Reshaping a minibinder for a SET domain-containing protein

The starting design is a 66-residue minibinder that lays its second and third helices against a SET domain-containing protein from the Parcubacteria group. Every structure and binding verdict here is computed rather than measured.

Target sequence: MKIYVGKSKTHGKGLLAYRDINKGETLFTIRGKKINFLIDNEKRAKIAGYNWIGWGKNTWVDPIKYGLYFNHSCGPNAAIEGRVKVVAINNIKKSTEITFDYSLNEADIFWHIKCDCGSKNCRKTIRSIQFLPPKVFNTYKKYTPKYFKQVFQKFHISKFKDFERLKVAWVGFIKRGFSV

Starting binder: MSETVRRYLRRLEEEARELRRAGAPRLASRVALAYSVRVAAETGSPEAMLEFARAAYEIVERYGGQ

A model of the two together, with the target as the first chain:
């Protein structure tokens, strides 16, 4: 056993290290119902919690078990590699909370959450991958799933009020990232 | 602004309000995302989609991003 559900200092419940964990270890696999963006978002918004984890184009996972308690940090110690594999990106001492950067697995341009994770480089508001600072993306792109890397590379924007500059890209982004 | 865009913005604001009342304000972005695809499908217009996206983003900020 590598991890368990316990008290989070910032979120009620979170994932904690059961023992010391080495960088590169697989911690768990994200499991749950696959949500198709166009059919399921409206009908399941009331049922699914706030914990949908981006899986790929137009898809999320509504996680179960460990994935339900996999909380955000702007200075994470884990990442999602590929689509569902969670790996340690640092050595992690026993009883430390396991976290990832939610922005690496979110492409919903309208999505954002206030953040007070306490990390030194806390972004205060976390948003989808299109809005990540390039330095943060470059730090974690090795672990970022292929689809989300492509979303950043094609559609990175620096400010929300720059939508005019993305008019053509927005249409293409919808067709490639969020359309049926 | 097209009638299609106006219709989906009214629906979005109504749903965002309901989601906040129900304790689930973060889901407002998912509704906005779903409606943006419907606006794209119904209008075929980059301008209509941009108008929707800008206004929808403000609605989500007001009701769902906090």
């Amino acid at each position: 056993m590598k991890i368990y559900v316990g008290k989070s200092k910032t979120h009620g419940k979170g994932l904690l290290a059961y023992r010391d964990i080495n960088k590169g270890e697989t911690l768990f696999t994200i499991r749950g119902k696959k949500i198709n963006f166009l059919i399921d978002n409206e009908k399941r918004a009331k049922i699914a919690g706030y914990n949908w984890i981006g899986w790929g184009k137009n898809t999320w996972v509504d996680p179960i078990k460990y994935g339900l308690y996999f909380n955000h940090s702007c200075g994470p110690n884990a990442a999602i590699e590929g689509r569902v594999k969670v790996v340690a990106i640092n050595n992690i001492k026993k009883s430390t909370e396991i976290t990832f950067d939610y922005s690496l697995n979110e492409a919903d341009i309208f999505w954002h959450i206030k953040c007070d994770c306490g990390s030194k480089n806390c972004r205060k508001t976390i948003r989808s991958i299109q809005f990540l600072p390039p330095k943060v993306f470059n730090t974690y792109k090795k672990y970022t799933p292929k689809y989300f890397k492509q979303v950043f590379q094609k559609f990175h924007i620096s400010k929300f009020k720059d939508f005019e500059r993305l008019k053509v890209a927005w249409v293409g982004f919808i067709k490639r990232g969020f359309s049926v | 602004m097209s009638e299609t865009v106006r219709r989906y913005l009214r629906r979005l604001e109504e749903e965002a309000r309901e989601l906040r009342r129900a304790g689930a304000p973060r889901l407002a972005s998912r509704v906005a995302l779903a409606y943006s695809v419907r606006v794209a499908a119904e209008t075929g217009s980059p301008e209509a989609m941009l108008e929707f996206a800008r206004a929808a983003y403000e609605i989500v900020e007001r009701y769902g991003g906090q």

On helix 2, binder Arg30 rests against target Trp52 and Trp60 and forms salt bridges with target Glu106 and Asp108, while binder Ser29 hydrogen-bonds to that same aspartate. Target Phe110, on a loop, nestles among binder Ser29, Ala32, Leu33, Ser36, Ala53, Ala56 and Tyr57. Helix 3 also runs along a target helix carrying Phe163, Glu164, Lys167 and Trp170. Each mutant is compared with the working design, meaning the best one so far.

1. Binding is modelled for Arg26Glu/Arg30Lys/Pro46Leu, which hurts it badly. The mutant has no reliable pose, so the old contacts are our only clues. Lysine keeps the charge of binder Arg30 but lacks the flat guanidinium group that suits both tryptophans and carboxylates. That may matter, though the charge reversal beside target Ile113 or the lost proline in helix 3 could also contribute.

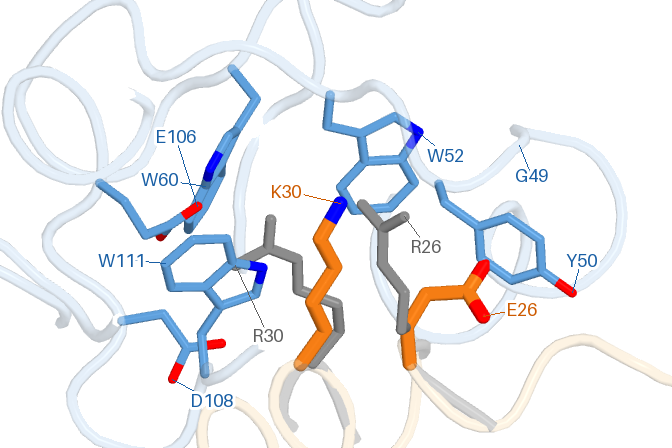
Arg30Lys and Arg26Glu laid onto the earlier pose near target Tyr50, Trp52, Trp60, Glu106 and Asp108, with old side chains gray, new ones orange and target residues blue. Here and below, any dashes link polar atoms that lie close in one sampled model; the text counts only contacts that most of the models share.

2. The bottom line on Gly23Val/Ser29Asn is poorer predicted binding. Binder Asn29 still touches target Phe110 and Trp111 but loses the hydrogen bond to target Asp108, suggesting that serine's short hydroxyl fits better. In the binder's loop, Val23 finds no lasting partner, and neighboring Ala24 lets go of target Tyr50.

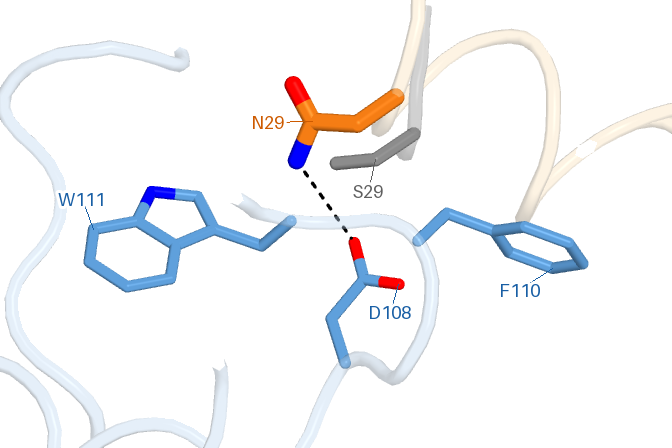
Ser29Asn beside target Asp108, Phe110 and Trp111.

3. Val37Gln/Gly44Lys/Glu61Tyr is predicted to enhance affinity. On helix 2, binder Gln37 keeps valine's contact with target Phe178, trades target Phe37 for Leu38, and adds a hydrogen bond to target Asn58. That bond is a plausible source of the gain, since binder Lys44 makes no steady contact from its loop and binder Tyr61 touches target His112 much as glutamate did. No substitution is tested alone, and all three enter the working design.

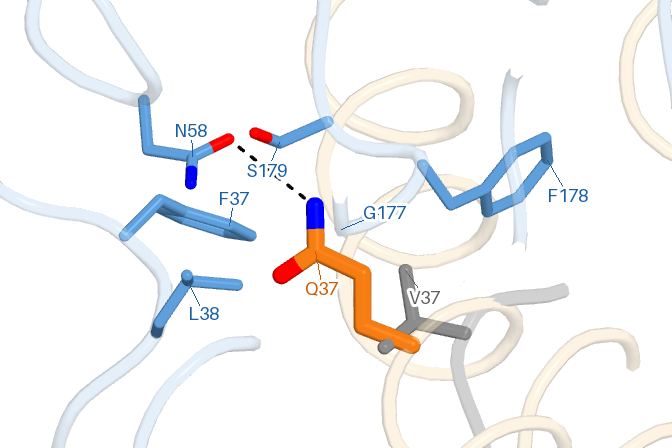
Val37Gln among target Phe37, Leu38, Asn58 and Phe178.

4. Looking at Met49Phe/Tyr57Trp, the computed binding verdict is favorable. Both sit on helix 3. Binder Phe49 meets target Trp170, whereas the working design's methionine lay against target Ile174 and Phe178. Binder Trp57 gives up tyrosine's hydrogen bond to target Arg127 but spreads across that residue and target Phe131, Phe160 and Phe163. Broader ring surfaces probably suit this aromatic patch, and both substitutions are kept.

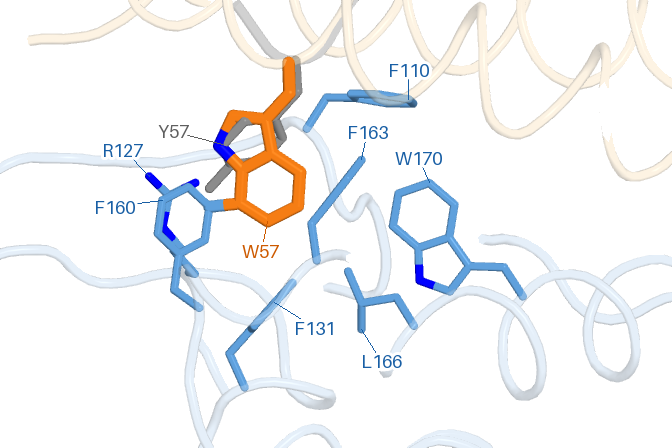
Tyr57Trp with target Arg127, Phe131, Phe160 and Phe163.

5. Against this target, Ala32Lys/Phe49Trp is predicted to be strongly unfavorable. No dependable pose emerges. Binder Ala32 sits against target Phe110, where a long, charged lysine may not fit, though tryptophan could also be too bulky beside target Trp170.

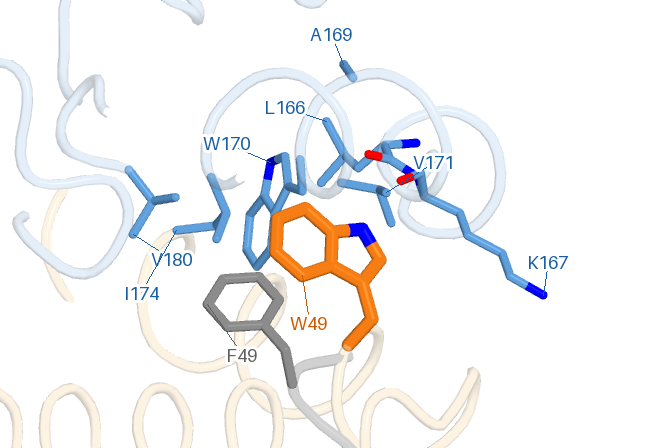
Phe49Trp laid onto the earlier pose near target Leu166, Trp170 and Ile174.

6. Modelled binding for Ser29Trp/Arg30Met suffers greatly, and the binder's placement becomes uncertain. These substitutions remove the hydroxyl and the positive charge that engage target Asp108. Methionine cannot form a salt bridge, and tryptophan probably crowds the space serine occupied beside target Phe110 and Trp111.

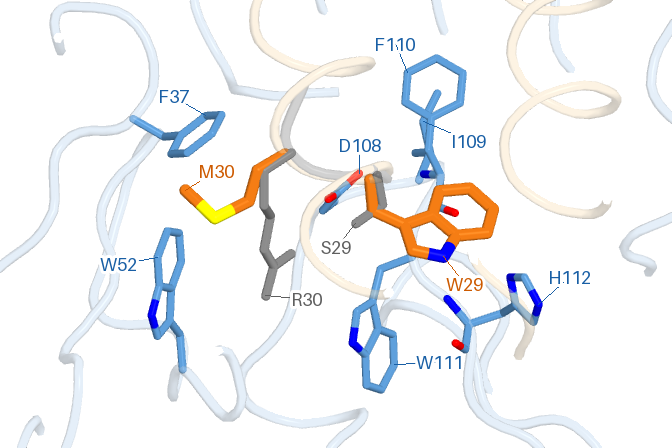
Arg30Met and Ser29Trp laid onto the earlier pose around target Trp52, Asp108, Phe110 and Trp111.

7. For Arg30Tyr/Ala53Ile/Arg54Trp, the upshot is much poorer predicted binding. There is no trustworthy pose to inspect, but neutral rings cannot replace the salt bridges from binder Arg30 to target Glu106 and Asp108, or from binder Arg54 to target Glu164. The effect of isoleucine beside target Phe110 cannot be separated from those losses.

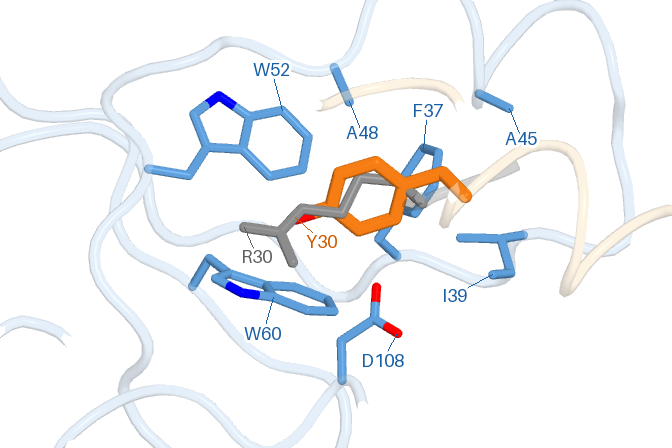
Arg30Tyr with target Phe37, Trp52, Trp60 and Asp108.

8. Glu14Arg/Tyr35Phe/Trp57Glu is expected to lower affinity. Binder positions 14 and 35 have little contact with the target before or after. Binder Glu57 gains salt bridges with target Arg127 and Lys167 but surrenders tryptophan's aromatic packing. The binder also shifts, losing helix 3 contacts such as Val60 with target Phe110. The new charge pairs apparently do not repay the lost nonpolar surface.

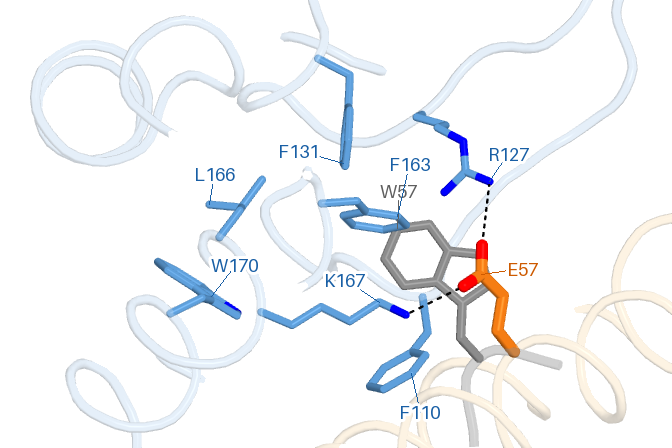
Trp57Glu near target Arg127, Phe131, Phe163 and Lys167.

9. The computed verdict on Arg26Glu/Gln37Ser/Arg54Pro is very unfavorable. Binder Glu26 lacks arginine's hydrogen bond to target Asn51, and binder Ser37 no longer reaches target Leu38, Asn58 or Ser179. Binder Pro54 still touches target Phe163 but loses the salt bridge to target Glu164, and may distort helix 3. The pose moves, and any of these losses could be responsible.

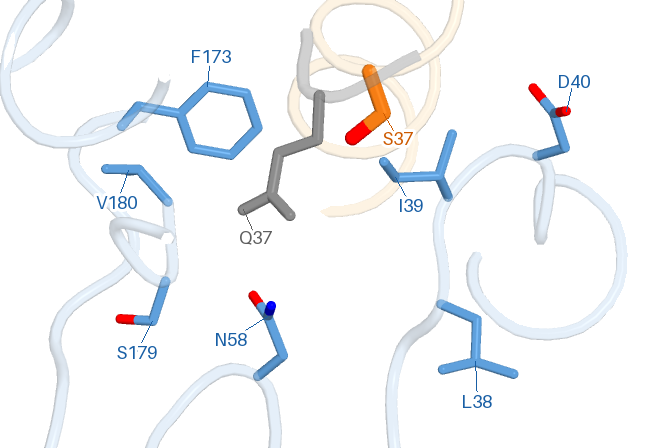
Gln37Ser with target Leu38, Asn58 and Ser179.

10. Paired with the target, Ala28Val/Gln37Ile is modelled as unfavorable. Binder position 28 makes no steady contact either way. Binder Ile37 leans on target Leu38 and Phe178 but cannot make glutamine's hydrogen bonds to target Asn58 and Ser179. This supports the idea that the site rewards a polar tip as well as reach.

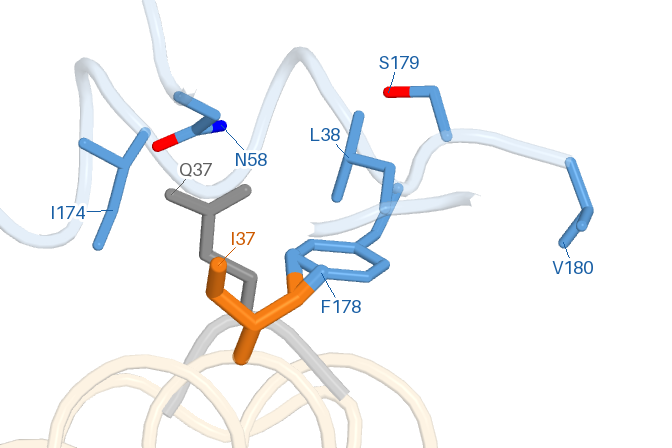
Gln37Ile among target Leu38, Asn58, Phe178 and Ser179.

11. Binding is computed for Phe49Tyr/Ala53Val/Tyr61Glu, which helps it. Binder Tyr49 keeps target Trp170 and adds target Leu166. Binder Val53 reaches target Ile109 and Phe163 as well as Phe110, perhaps filling space that alanine left open. Binder position 61 returns to its original glutamate, now leaving target His112 for a salt bridge with target Arg127. Packing and charge may both contribute, and all three substitutions carry forward.

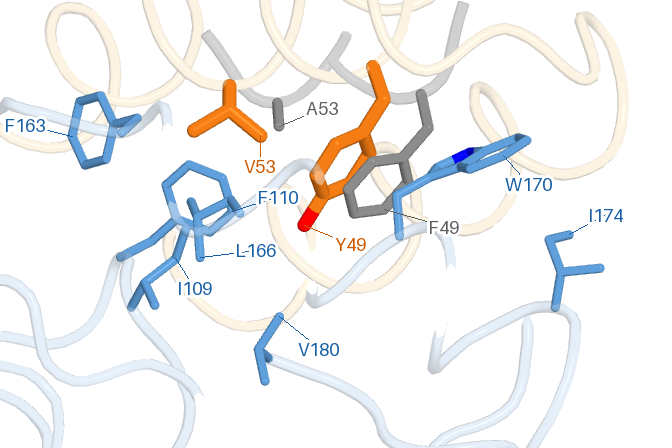
Ala53Val and Phe49Tyr with target Ile109, Phe110, Phe163, Leu166 and Trp170.

12. The bottom line on Ser29Arg/Arg54Ser is far weaker predicted binding. Binder Arg29 gains a salt bridge to target Asp108, but the binder moves: its Arg30 loses target Glu106, and its positions 29 and 36 leave target Phe110. Binder Ser54 also gives up target Phe163 and Glu164. The added charge pair seems too little to offset the disruption.

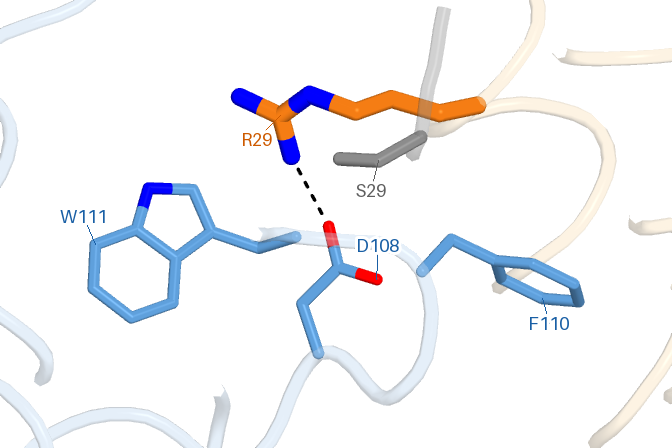
Ser29Arg beside target Asp108, Phe110 and Trp111.

13. Leu27Lys/Arg30Gln/Glu61Gln is predicted to reduce affinity. On helix 2, binder Lys27 exchanges packing against target Tyr50 and Trp52 for a hydrogen bond to the backbone of target Lys46. Binder Gln30 touches target Ala45 and Ala48 instead of arginine's aromatic and acidic partners. Binder Gln61 hydrogen-bonds to target His112 and Arg127 in place of a salt bridge. Together, the new contacts appear to be poor replacements.

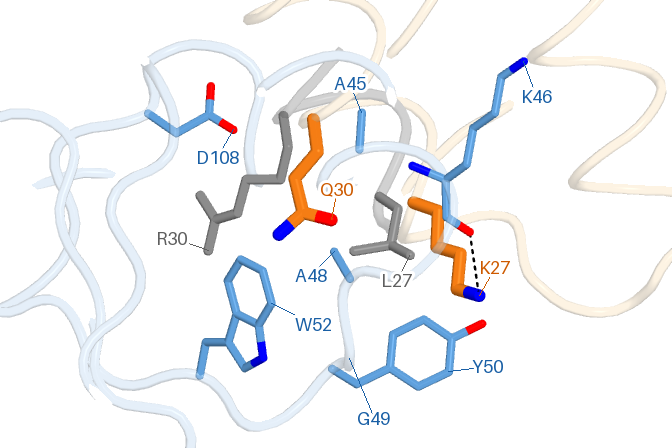
Arg30Gln and Leu27Lys near target Ala45, Lys46, Tyr50, Trp52 and Asp108.

14. Looking at Ala32Val/Arg38Ala/Glu47Leu, the modelled verdict is strongly unfavorable, with no convincing pose. The mutant removes binder Arg38, which lay against target Ile39, and binder Glu47, which paired with target Lys167. Valine may also crowd target Phe110, as suspected for lysine at the same binder position.

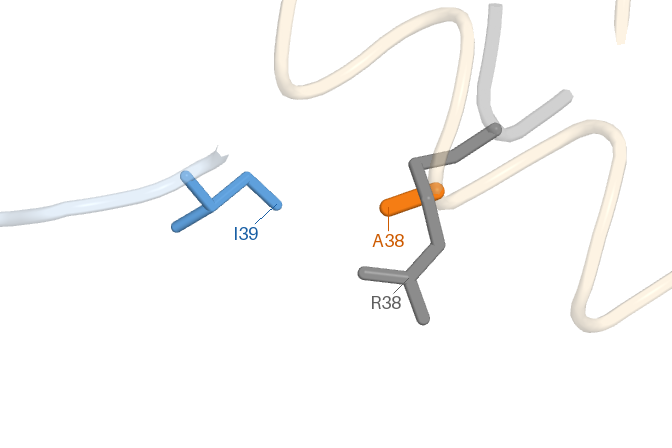
Arg38Ala beside target Ile39.

15. Against this target, Ala34Arg/Gln37Ala/Trp57Glu is computed to be highly unfavorable. Binder Arg34 touches target Phe37 but brings a positive charge close to target Arg44. Binder Ala37 loses target Asn58 and Phe173, while binder Glu57 only grazes target Phe110 and Arg127. Likely repulsion thus comes on top of a lost hydrogen bond and lost aromatic packing.

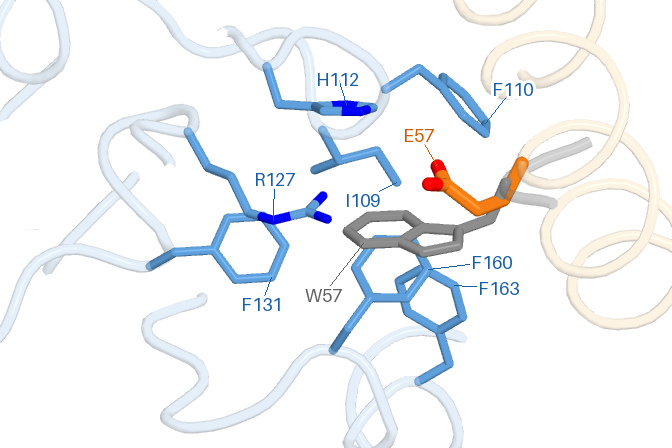
Trp57Glu with target Phe110, Arg127, Phe131, Phe160 and Phe163.

16. Modelled binding for Ser29Asp/Arg30Gln/Ala34Leu drops sharply, and the complex cannot be placed with confidence. In the old pose, binder Asp29 would face the like charge of target Asp108, just as the neighboring arginine's positive charge disappears. That is a plausible cause, while the role of leucine near target Phe37 is unknown.

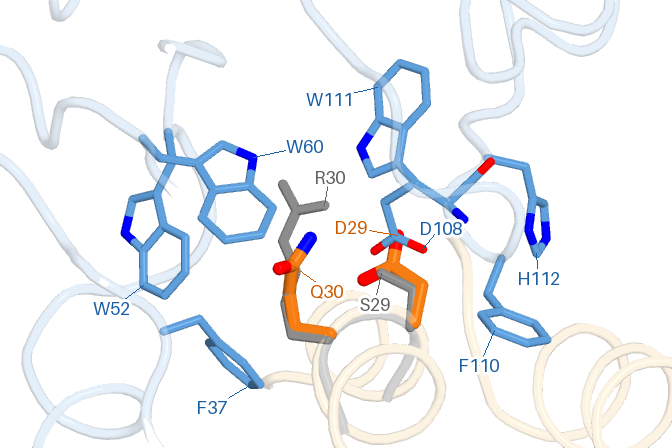
Arg30Gln and Ser29Asp laid onto the earlier pose near target Trp52, Trp60, Asp108 and Phe110.

17. For Ala34Phe/Glu58Tyr, predicted binding comes out about the same. Binder Phe34 reaches target Leu38, where alanine only brushed target Phe37. On helix 3, binder Tyr58 replaces a salt bridge to target Lys161 with a hydrogen bond and packing. The substitutions may each be neutral or may cancel, and neither is kept.

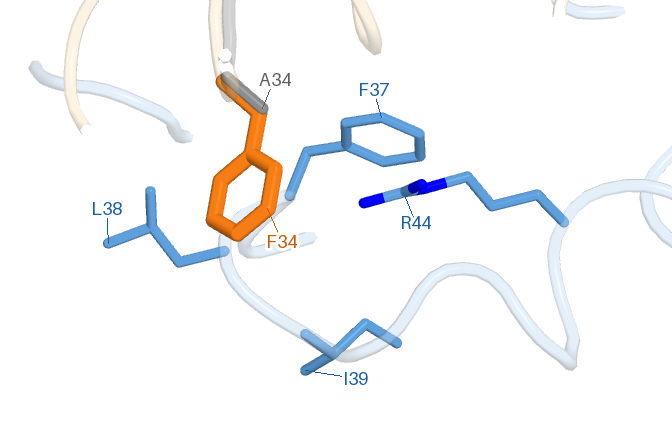
Ala34Phe with target Phe37, Leu38, Ile39 and Arg44.

The best design overall is mutant 11, which has a confidently modelled interface and is predicted to bind far better than the start. Its net substitutions are Val37Gln/Gly44Lys/Met49Tyr/Ala53Val/Tyr57Trp, although no contact suggests a role for binder Lys44.

Final binder: MSETVRRYLRRLEEEARELRRAGAPRLASRVALAYSQRVAAETKSPEAYLEFVRAAWEIVERYGGQ

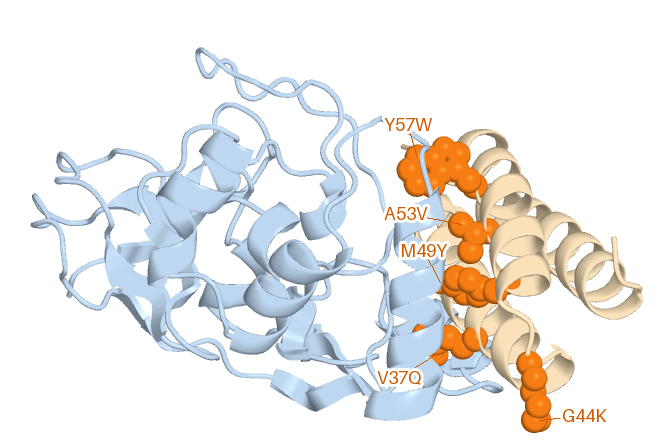
The final complex, with the target pale blue, the binder pale orange and side chains that differ from the start as orange spheres.

What does this target want? Since the substitutions come in groups, preferences at single positions are inferences. On helix 2, the predictions favor binder Arg30 among target Trp52, Trp60, Glu106 and Asp108, with a small hydrogen-bond donor, Ser29, next to it. Every mutant that replaces either fares worse. They also favor nonpolar Leu27 against target Tyr50 and Trp52, a small Ala32 beside target Phe110, and a polar Gln37 long enough to reach target Asn58.

On helix 3, the predictions favor generous nonpolar coverage: binder Trp57 across the target's phenylalanine cluster, a modest Val53 beside target Phe110, and an aromatic ring such as Tyr49 against target Trp170. Around these, binder Glu47, Arg54 and Glu61 complement target Lys167, Glu164 and Arg127. Binder positions 34 and 58 appear to allow some variation. The predictions discourage bulk or charge at binder positions 29 and 32, removing arginine at 30 or 54, and trading the ring at 57 for an acid, even when that buys new salt bridges.